Fitting an antibody Fv to a DUF6894 protein

How does an antibody grip a surface where acidic side chains lie among hydrophobic ones? Covering the hydrophobic groups is favorable, but taking water away from nearby charges has a cost. A site spanning helix, strand and loop on a DUF6894 domain-containing protein from Microvirga poses this problem. All structures and outcomes here are computed, so experiments might show something different.

Target sequence: MPRFYFDVRQGSNLIPDPEGFECASLEAAEHEAMQTALQLGRDALAHSRHLSVEVKNERYQPVLAVTIGLTIERLAPWLG

Starting Fv: VH: QITLKESGPTLVKPTQTLTLTCTFSGFGLSPASGVMSWIRQPPGKALEWLASIWVLDTKDYNPSLKSRLTVTKDTSKNQVVLTMTNMDPVDTATYYCARRRIRFFDYWGQGTLVTVSS VL: DIQMTQSPSSLSTSVGDRVTITCRASQDISNNLAWYQQKPGKAPKLLIYDATTLRSGVASRFSGSGSGTDFTFTISSLQPEDVATYFCQQWKNNPLTFGQGTKLEIK

Here is the predicted structure of the unmutated complex.
Amino acid sequence: MPRFYFDVRQGSNLIPDPEGFECASLEAAEHEAMQTALQLGRDALAHSRHLSVEVKNERYQPVLAVTIGLTIERLAPWLG
Amino acid sequence: QITLKESGPTLVKPTQTLTLTCTFSGFGLSPASGVMSWIRQPPGKALEWLASIWVLDTKDYNPSLKSRLTVTKDTSKNQVVLTMTNMDPVDTATYYCARRRIRFFDYWGQGTLVTVSS
Amino acid sequence: DIQMTQSPSSLSTSVGDRVTITCRASQDISNNLAWYQQKPGKAPKLLIYDATTLRSGVASRFSGSGSGTDFTFTISSLQPEDVATYFCQQWKNNPLTFGQGTKLEIK
Repeated sequence: MPRFYFDVRQGSNLIPDPEGFECASLEAAEHEAMQTALQLGRDALAHSRHLSVEVKNERYQPVLAVTIGLTIERLAPWLG
Repeated sequence: QITLKESGPTLVKPTQTLTLTCTFSGFGLSPASGVMSWIRQPPGKALEWLASIWVLDTKDYNPSLKSRLTVTKDTSKNQVVLTMTNMDPVDTATYYCARRRIRFFDYWGQGTLVTVSS
Repeated sequence: DIQMTQSPSSLSTSVGDRVTITCRASQDISNNLAWYQQKPGKAPKLLIYDATTLRSGVASRFSGSGSGTDFTFTISSLQPEDVATYFCQQWKNNPLTFGQGTKLEIK
């Protein structure tokens, strides 16, 4: 099975995935990247507004990225 | 050559606090593969997940035991620590640490039997 | 909580026989299921994840099938070294939960 690397970016910080994970296809790697982003984002987005899982193939070439973000829109509180 | 090793007391009296340490080697914690978990198995019973700690320090606890559990990590020592308060004989079990990929435990320690009795 | 129910609880059969173990989830877990082998006095070993995907290095006689609530684990031809307890685990929701296990023995 091909091996993909799931690096995580938070702002300027890149946290590499040194081990990688074997996925049968790019579609499987996309699913894994989505699950990784969702799980990490549950708590990481409270401290960082954006996080991205950058997927690289065996030659460390980028093939896709999954980005999640939290946006706060402050609505006018006064209505009087 | 990924290894996980549980250490701590093997005999604990009721009401005491249990502290277990998992020391791991052969990998560093990463967001994709660095979730450490504690699971126990009472004699003759199903495995029960206790807690997980993520590389970004997010913690998840089994809700039925959450008030009694604390999990922490020391990344510089490659250690994860479980604390469980107010131990009772029903808590007698083999306690495992395991490395978690998001959806499965791919490496486990050998486990340590903790007996809780007077 | 998602309850995982395995059947049978124990099984005694002969070398070379086909072994089938089932696991039922109390609610839809899609393919979020893993199968483990645990030999006495040893840590569990992951065999299958995502319900059907065989872990690298696991013998091809092991297989998994199913999705949703009903899952099957199969050993196509039982070998002596396969004597163990087998259990499933769901990954859909916390708390993560395990089946009670199926003890497999040779006649």

Numbering runs sequentially along each chain. Binder residues are marked VH or VL, and unmarked residues belong to the target. Each trial makes replacements in the incumbent, the best design so far, and is compared with it.

1. Will VH D60Y/R101L let the binder engage the target more strongly? No, predicted binding is far weaker. In the incumbent, VH D60 forms a salt bridge with R42, while VH R101 pairs with E32 and rests against F21. Neutral replacements cannot keep those charge pairs, a plausible cause, but the variant cannot be placed reliably and its contacts are unknown.

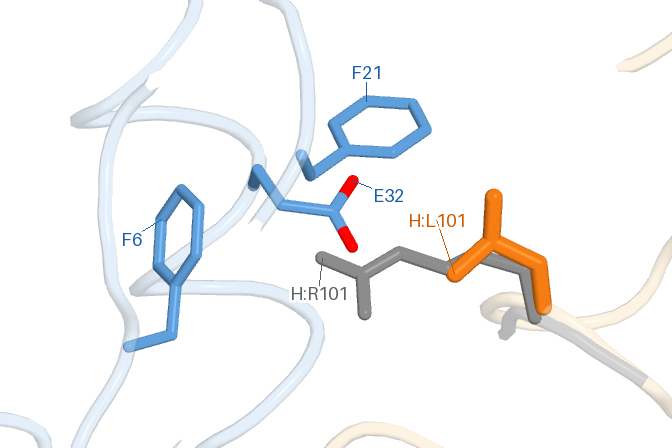
VH R101L, overlaid on the earlier pose near F6, F21 and E32, with the old side chain gray, the new one orange and target residues blue. Each close-up shows one of several predicted models, with close polar atoms joined by dashes; some don't hold up in repeat predictions, and the text doesn't count them.

2. With VH P31Y/W54Y/L56F, would the binder hold on more firmly? Yes, more firmly in the model, and this becomes the incumbent. Where VH L56 only grazes the target, the larger VH F56 lies against Q10, I15, D43 and A44, with backbone hydrogen bonds to D43 and H47. The binder shifts: VH position 54 trades Q39 and L40 for D43, and VH A32 takes over contact with V8 and I15 as VH position 31 loosens. The phenylalanine looks important, although its share cannot be separated from the others.

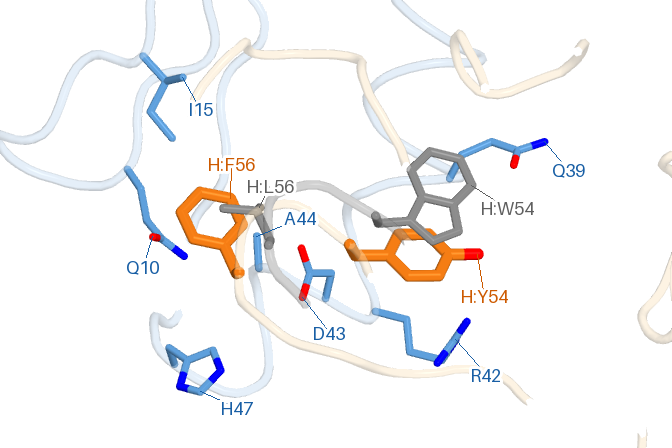
VH W54Y/L56F beside Q10, I15, D43, A44 and H47.

3. Does VH S30Q/Y54R with VL S56D affect binding? It seems to: predicted binding weakens. VH R54 gives up the tyrosine's contact with D43 and sits near R42, while VL D56 puts a negative charge beside E22, the serine's hydrogen-bond partner. Repulsion at either place could explain the loss. VH position 30 skims I15 before and after.

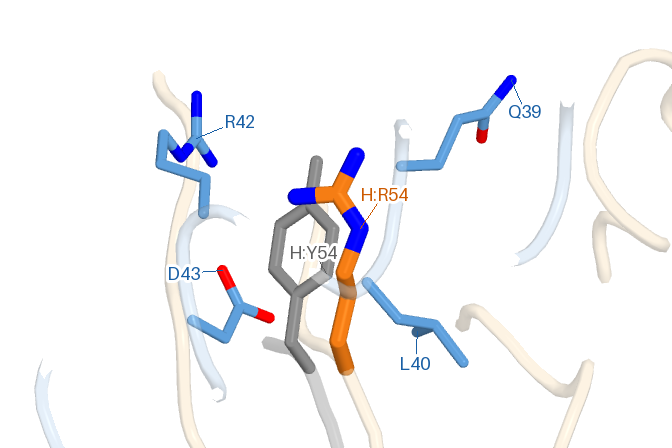
VH Y54R near Q39, L40, R42 and D43.

4. Will VH S33G/R99Y make the binder engage more strongly? No, less strongly, by prediction. VH R99 forms a salt bridge with E19, whereas tyrosine finds no lasting partner. VH G33 brushes V8, I15 and L40, where the serine has no stable contact. VH Y107 gains a hydrogen bond to E19, apparently too little to replace the charge pair.

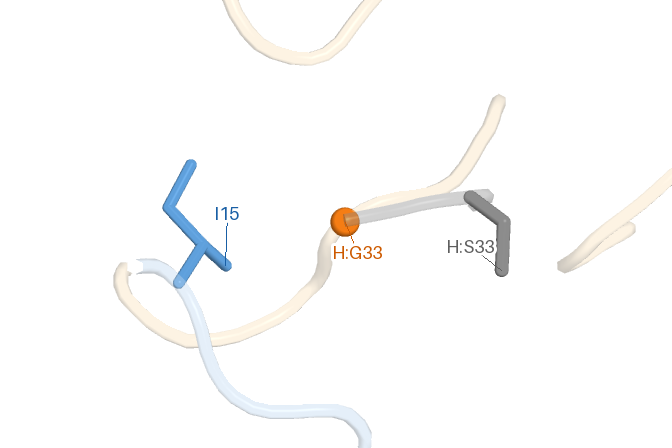
VH S33G near I15, with the earlier binder overlaid on the new pose.

5. Would VH R101F with VL D50H/W91N give a firmer hold? No, the modelled hold is looser. In this incumbent VH R101 pairs with D17 and lies against F21; phenylalanine touches D17 without balancing its charge. The pose moves, and VL N91 loses the tryptophan's faint contact with Q35 and Q39. A new hydrogen bond from VL H50 to E32 seems not to compensate.

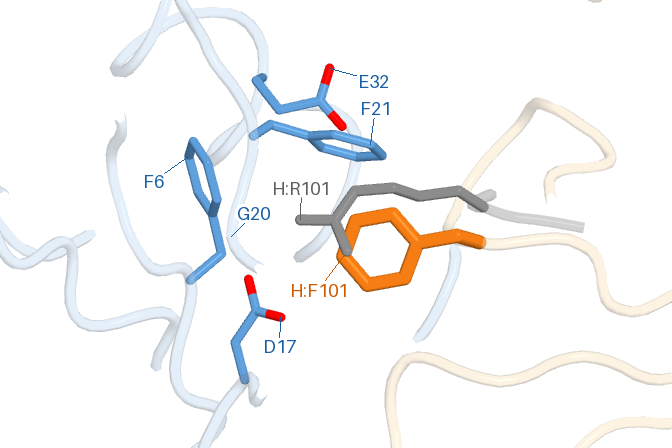
VH R101F among F6, D17, G20, F21 and E32.

6. Does VH T58D/R99L/R100Y change how well the binder binds? It seems to: computed binding weakens greatly. The incumbent has VH T58 hydrogen-bonded to D43, VH R99 paired with E19 and VH R100 just reaching Q39. No trustworthy pose emerges for the variant, so it is only an inference that adding an acid and removing arginines suits this acidic surface poorly.

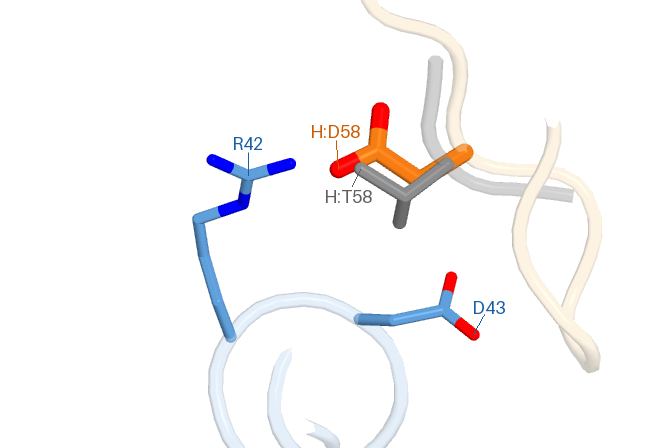
VH T58D beside R42 and D43.

7. Will VH R99Y with VL W91M strengthen engagement? No, it is predicted to weaken. The salt bridge to E19 disappears, and VL M91 lacks the tryptophan's light touch on Q35 and Q39. VL D50 also ends up near the like-charged E32. The echo of trial 4 points toward VH R99Y, though neither trial tests it alone.

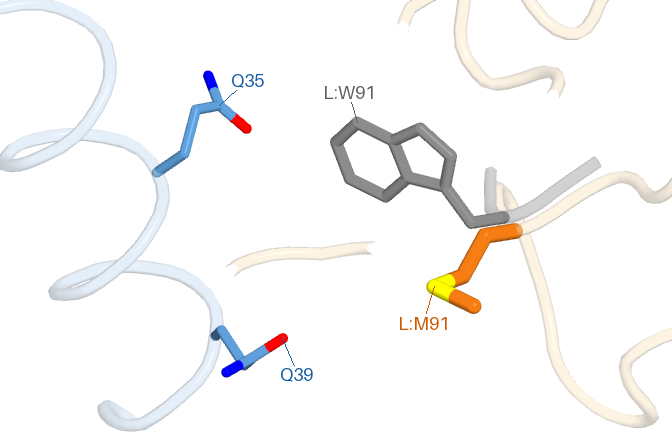
VL W91M near Q35 and Q39.

8. With VH S30I/R99E/R101K, would the binder grip more firmly? No, less firmly in the model. VH E99 faces E19 with a like charge, probably turning attraction into repulsion. VH K101 keeps the arginine's contacts with D17 and F21 and also pairs with E19, making it a less likely culprit. VH I30 loses a marginal contact with I15.

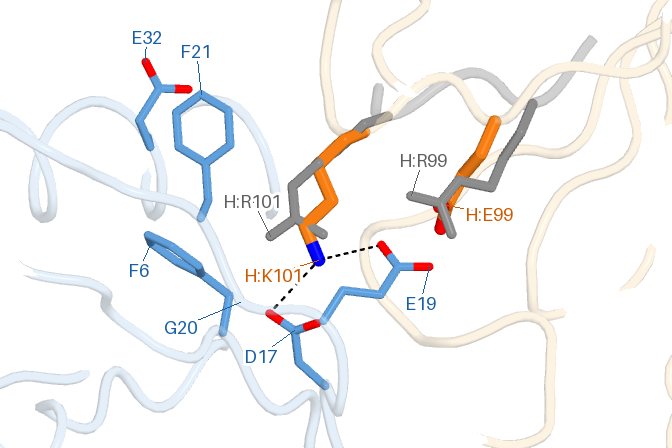
VH R99E/R101K beside D17, E19, F21 and E32.

9. Does VH D60E with VL Y49L/W91S alter binding? Apparently so: predicted binding falls. Glutamate retains the charge at VH position 60 but loses the salt bridge to R42, suggesting that length matters there. VL L49 still meets F21, while VL S91 no longer reaches Q35 or Q39. The whole binder also shifts, which makes the cause harder to locate.

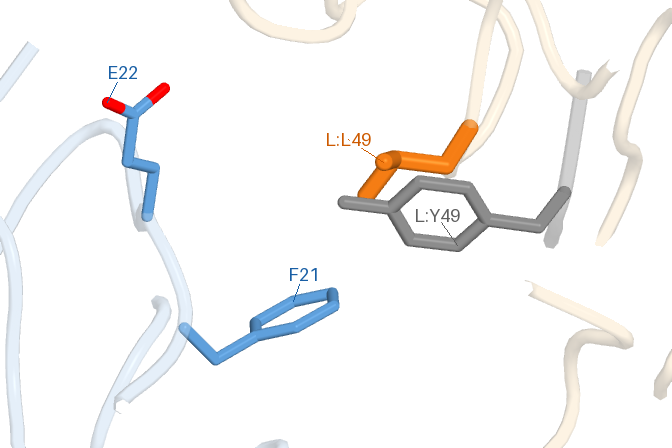
VL Y49L next to F21 and E22.

10. Will VH R99N/R103T let the binder engage more strongly? No, it is expected to engage less strongly. VH N99 loses the salt bridge to E19, and VH T103 touches Q39 where the arginine pairs with E32 and leans on Q35. Short, neutral side chains presumably lack both the reach and the charge for these glutamates.

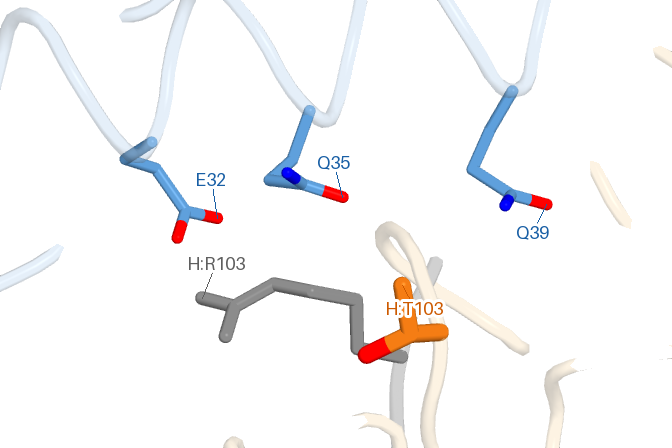
VH R103T near E32, Q35 and Q39.

11. Would VH A32D/R101Y/F104P tighten the hold? No, the computed hold slackens. VH D32 gives up the alanine's fit against V8 and I15, a hydrophobic patch unlikely to welcome a charge. VH Y101 leaves D17 and F21 for that patch, and VH P104 loses the phenylalanine's contact with F21. In the shifted pose, VH R99 also parts from E19.

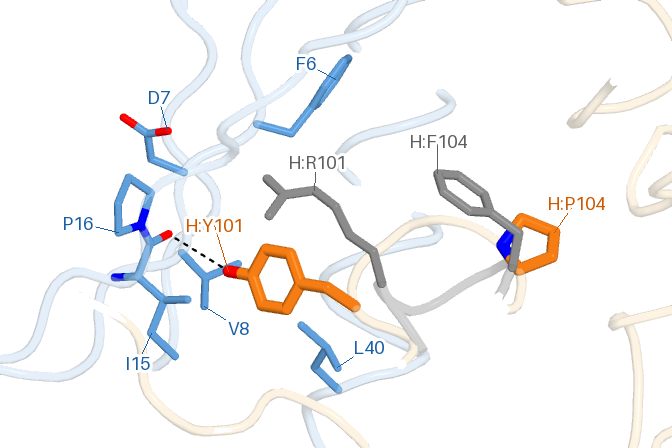
VH R101Y/F104P near F6, V8, I15 and L40, with the earlier binder overlaid on the new pose.

12. Does VH S33L/V35I affect binding? It seems to: predicted binding improves, and this becomes the incumbent. Neither old side chain contacts the target consistently, whereas VH L33 rests against D17 and VH I35 just reaches L40. VL W91 also settles against Q35. The larger side chains may fill spare room, and the gain comes despite VH D106 now lying near the like-charged E19.

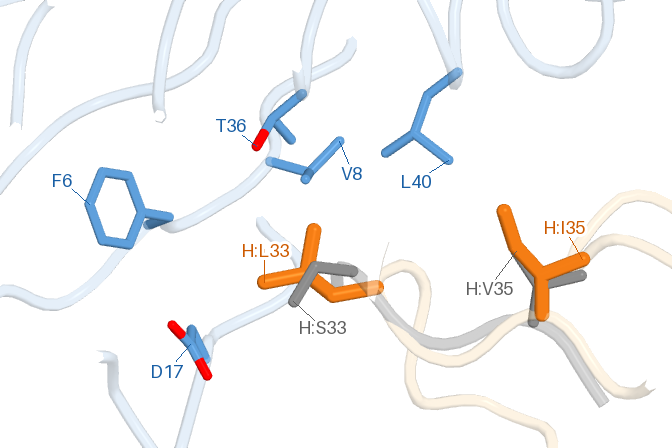
VH S33L/V35I among F6, V8, D17, T36 and L40.

13. Will VH R99K/I102L with VL Y49W give stronger engagement? No, far weaker in the model. VH K99 still pairs with E19, and VL W49 still meets F21. VH L102 keeps T36 and Q39 but trades L40 for Q35. Elsewhere, VH Y31 loses the hydrogen bond to D17 that it makes in this incumbent, and VH A32 leaves I15. These modest changes do not readily explain so large a drop.

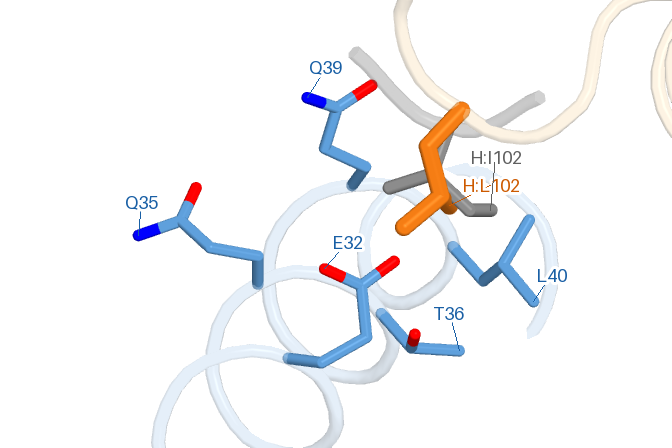
VH I102L beside Q35, T36, Q39 and L40.

14. With VH F27H/R101M, would the binder hold on more firmly? No, far less firmly, by prediction. VH R101 now bridges D17 and E32 while lying against F21; methionine, flexible but uncharged, keeps none of this. VH H27 loses a glancing contact with E19, and VH Y31 comes away from D17 and P18. Losing the arginine is the likeliest cause.

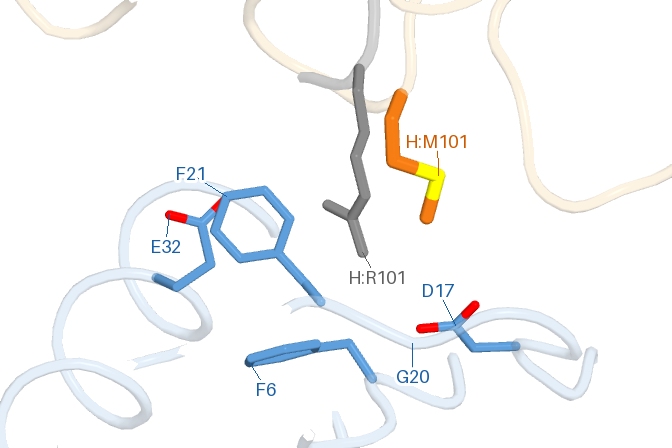
VH R101M among F6, D17, G20, F21 and E32.

15. Does VH Y31N/Y54N with VL K92E influence binding? It appears to: modelled binding weakens sharply. VH Y31 lies along D17, P18 and E19, and VH Y54 against D43. The asparagines hydrogen-bond to E19 and D43 respectively but lose that packing, and VH F56 loses its backbone bonds to D43 and H47. The rings' bulk probably matters. VL position 92 has no lasting contact in either form.

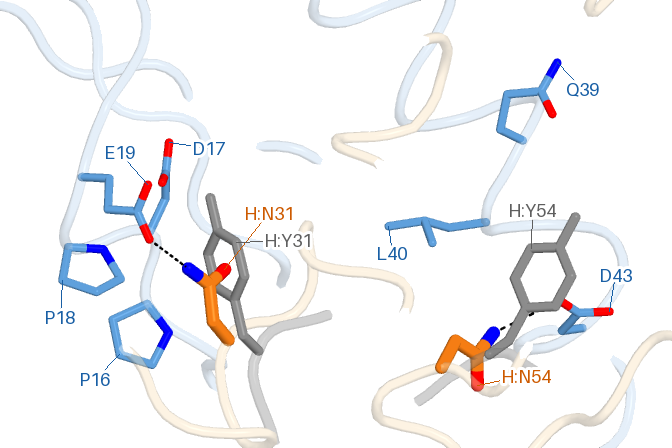
VH Y31N/Y54N near D17, P18, E19 and D43.

16. Will VH T58K/D60E let the binder engage more strongly? No, predicted binding is far weaker. VH K58 keeps the packing and backbone bond to D43 but loses the threonine's additional hydrogen bond. VH E60 again fails to pair with R42, as in trial 9. This end of the helix seems to suit short, precisely placed polar groups.

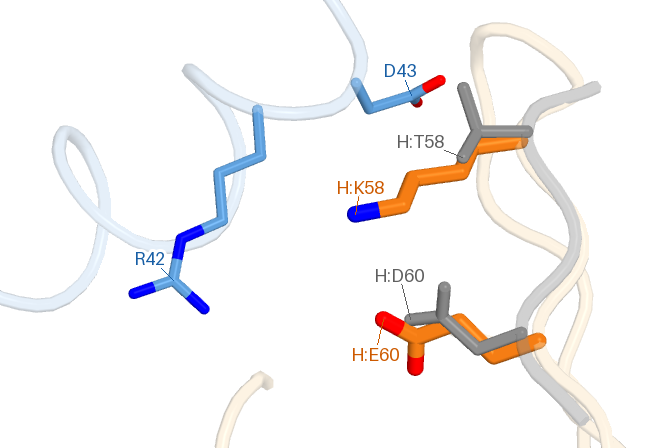
VH T58K/D60E beside R42 and D43.

The best design overall comes from trial 12 and carries VH P31Y/S33L/V35I/W54Y/L56F. It is predicted to bind far better than the starting Fv, with moderate confidence in the modelled interface.

Final Fv: VH: QITLKESGPTLVKPTQTLTLTCTFSGFGLSYALGIMSWIRQPPGKALEWLASIYVFDTKDYNPSLKSRLTVTKDTSKNQVVLTMTNMDPVDTATYYCARRRIRFFDYWGQGTLVTVSS VL: DIQMTQSPSSLSTSVGDRVTITCRASQDISNNLAWYQQKPGKAPKLLIYDATTLRSGVASRFSGSGSGTDFTFTISSLQPEDVATYFCQQWKNNPLTFGQGTKLEIK

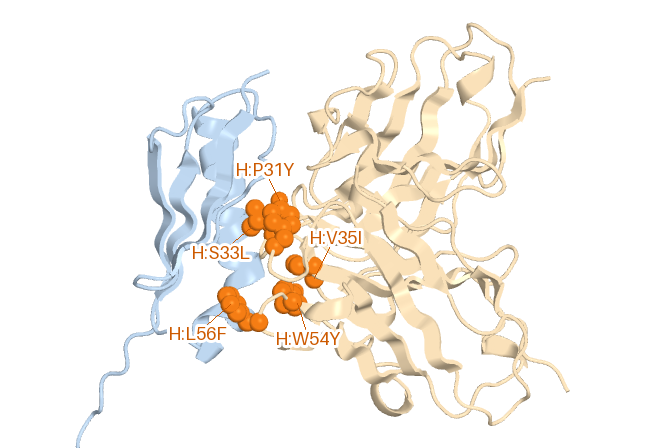
The final complex, with the target pale blue, the binder pale orange and side chains that differ from the start as orange spheres.

What, then, does this target want? The predictions favor positive charge in CDR-H3 facing its acids: VH R99 at E19, VH R101 at D17 and E32, and VH R103 at E32. Lysine can preserve such pairing, but neither variant with lysine in this loop improves on its incumbent. They also favor short polar side chains at the helix end, with VH T58 at D43 and VH D60 at R42.

Around these, the predictions favor close packing: aromatic VH Y31 along the loop from D17 to E19, VH Y54 and VH F56 around D43, and VH F104 and VL Y49 against F21. Small VH A32 suits V8 and I15, VH I102 covers T36, Q39 and L40, and VH L33 and VH I35 add aliphatic bulk. They weigh against neutralizing the contacting arginines, lengthening VH D60, shrinking the contacting rings, or introducing like charges beside E19, E22 or R42. Since every trial combines replacements, each single-position preference remains an inference.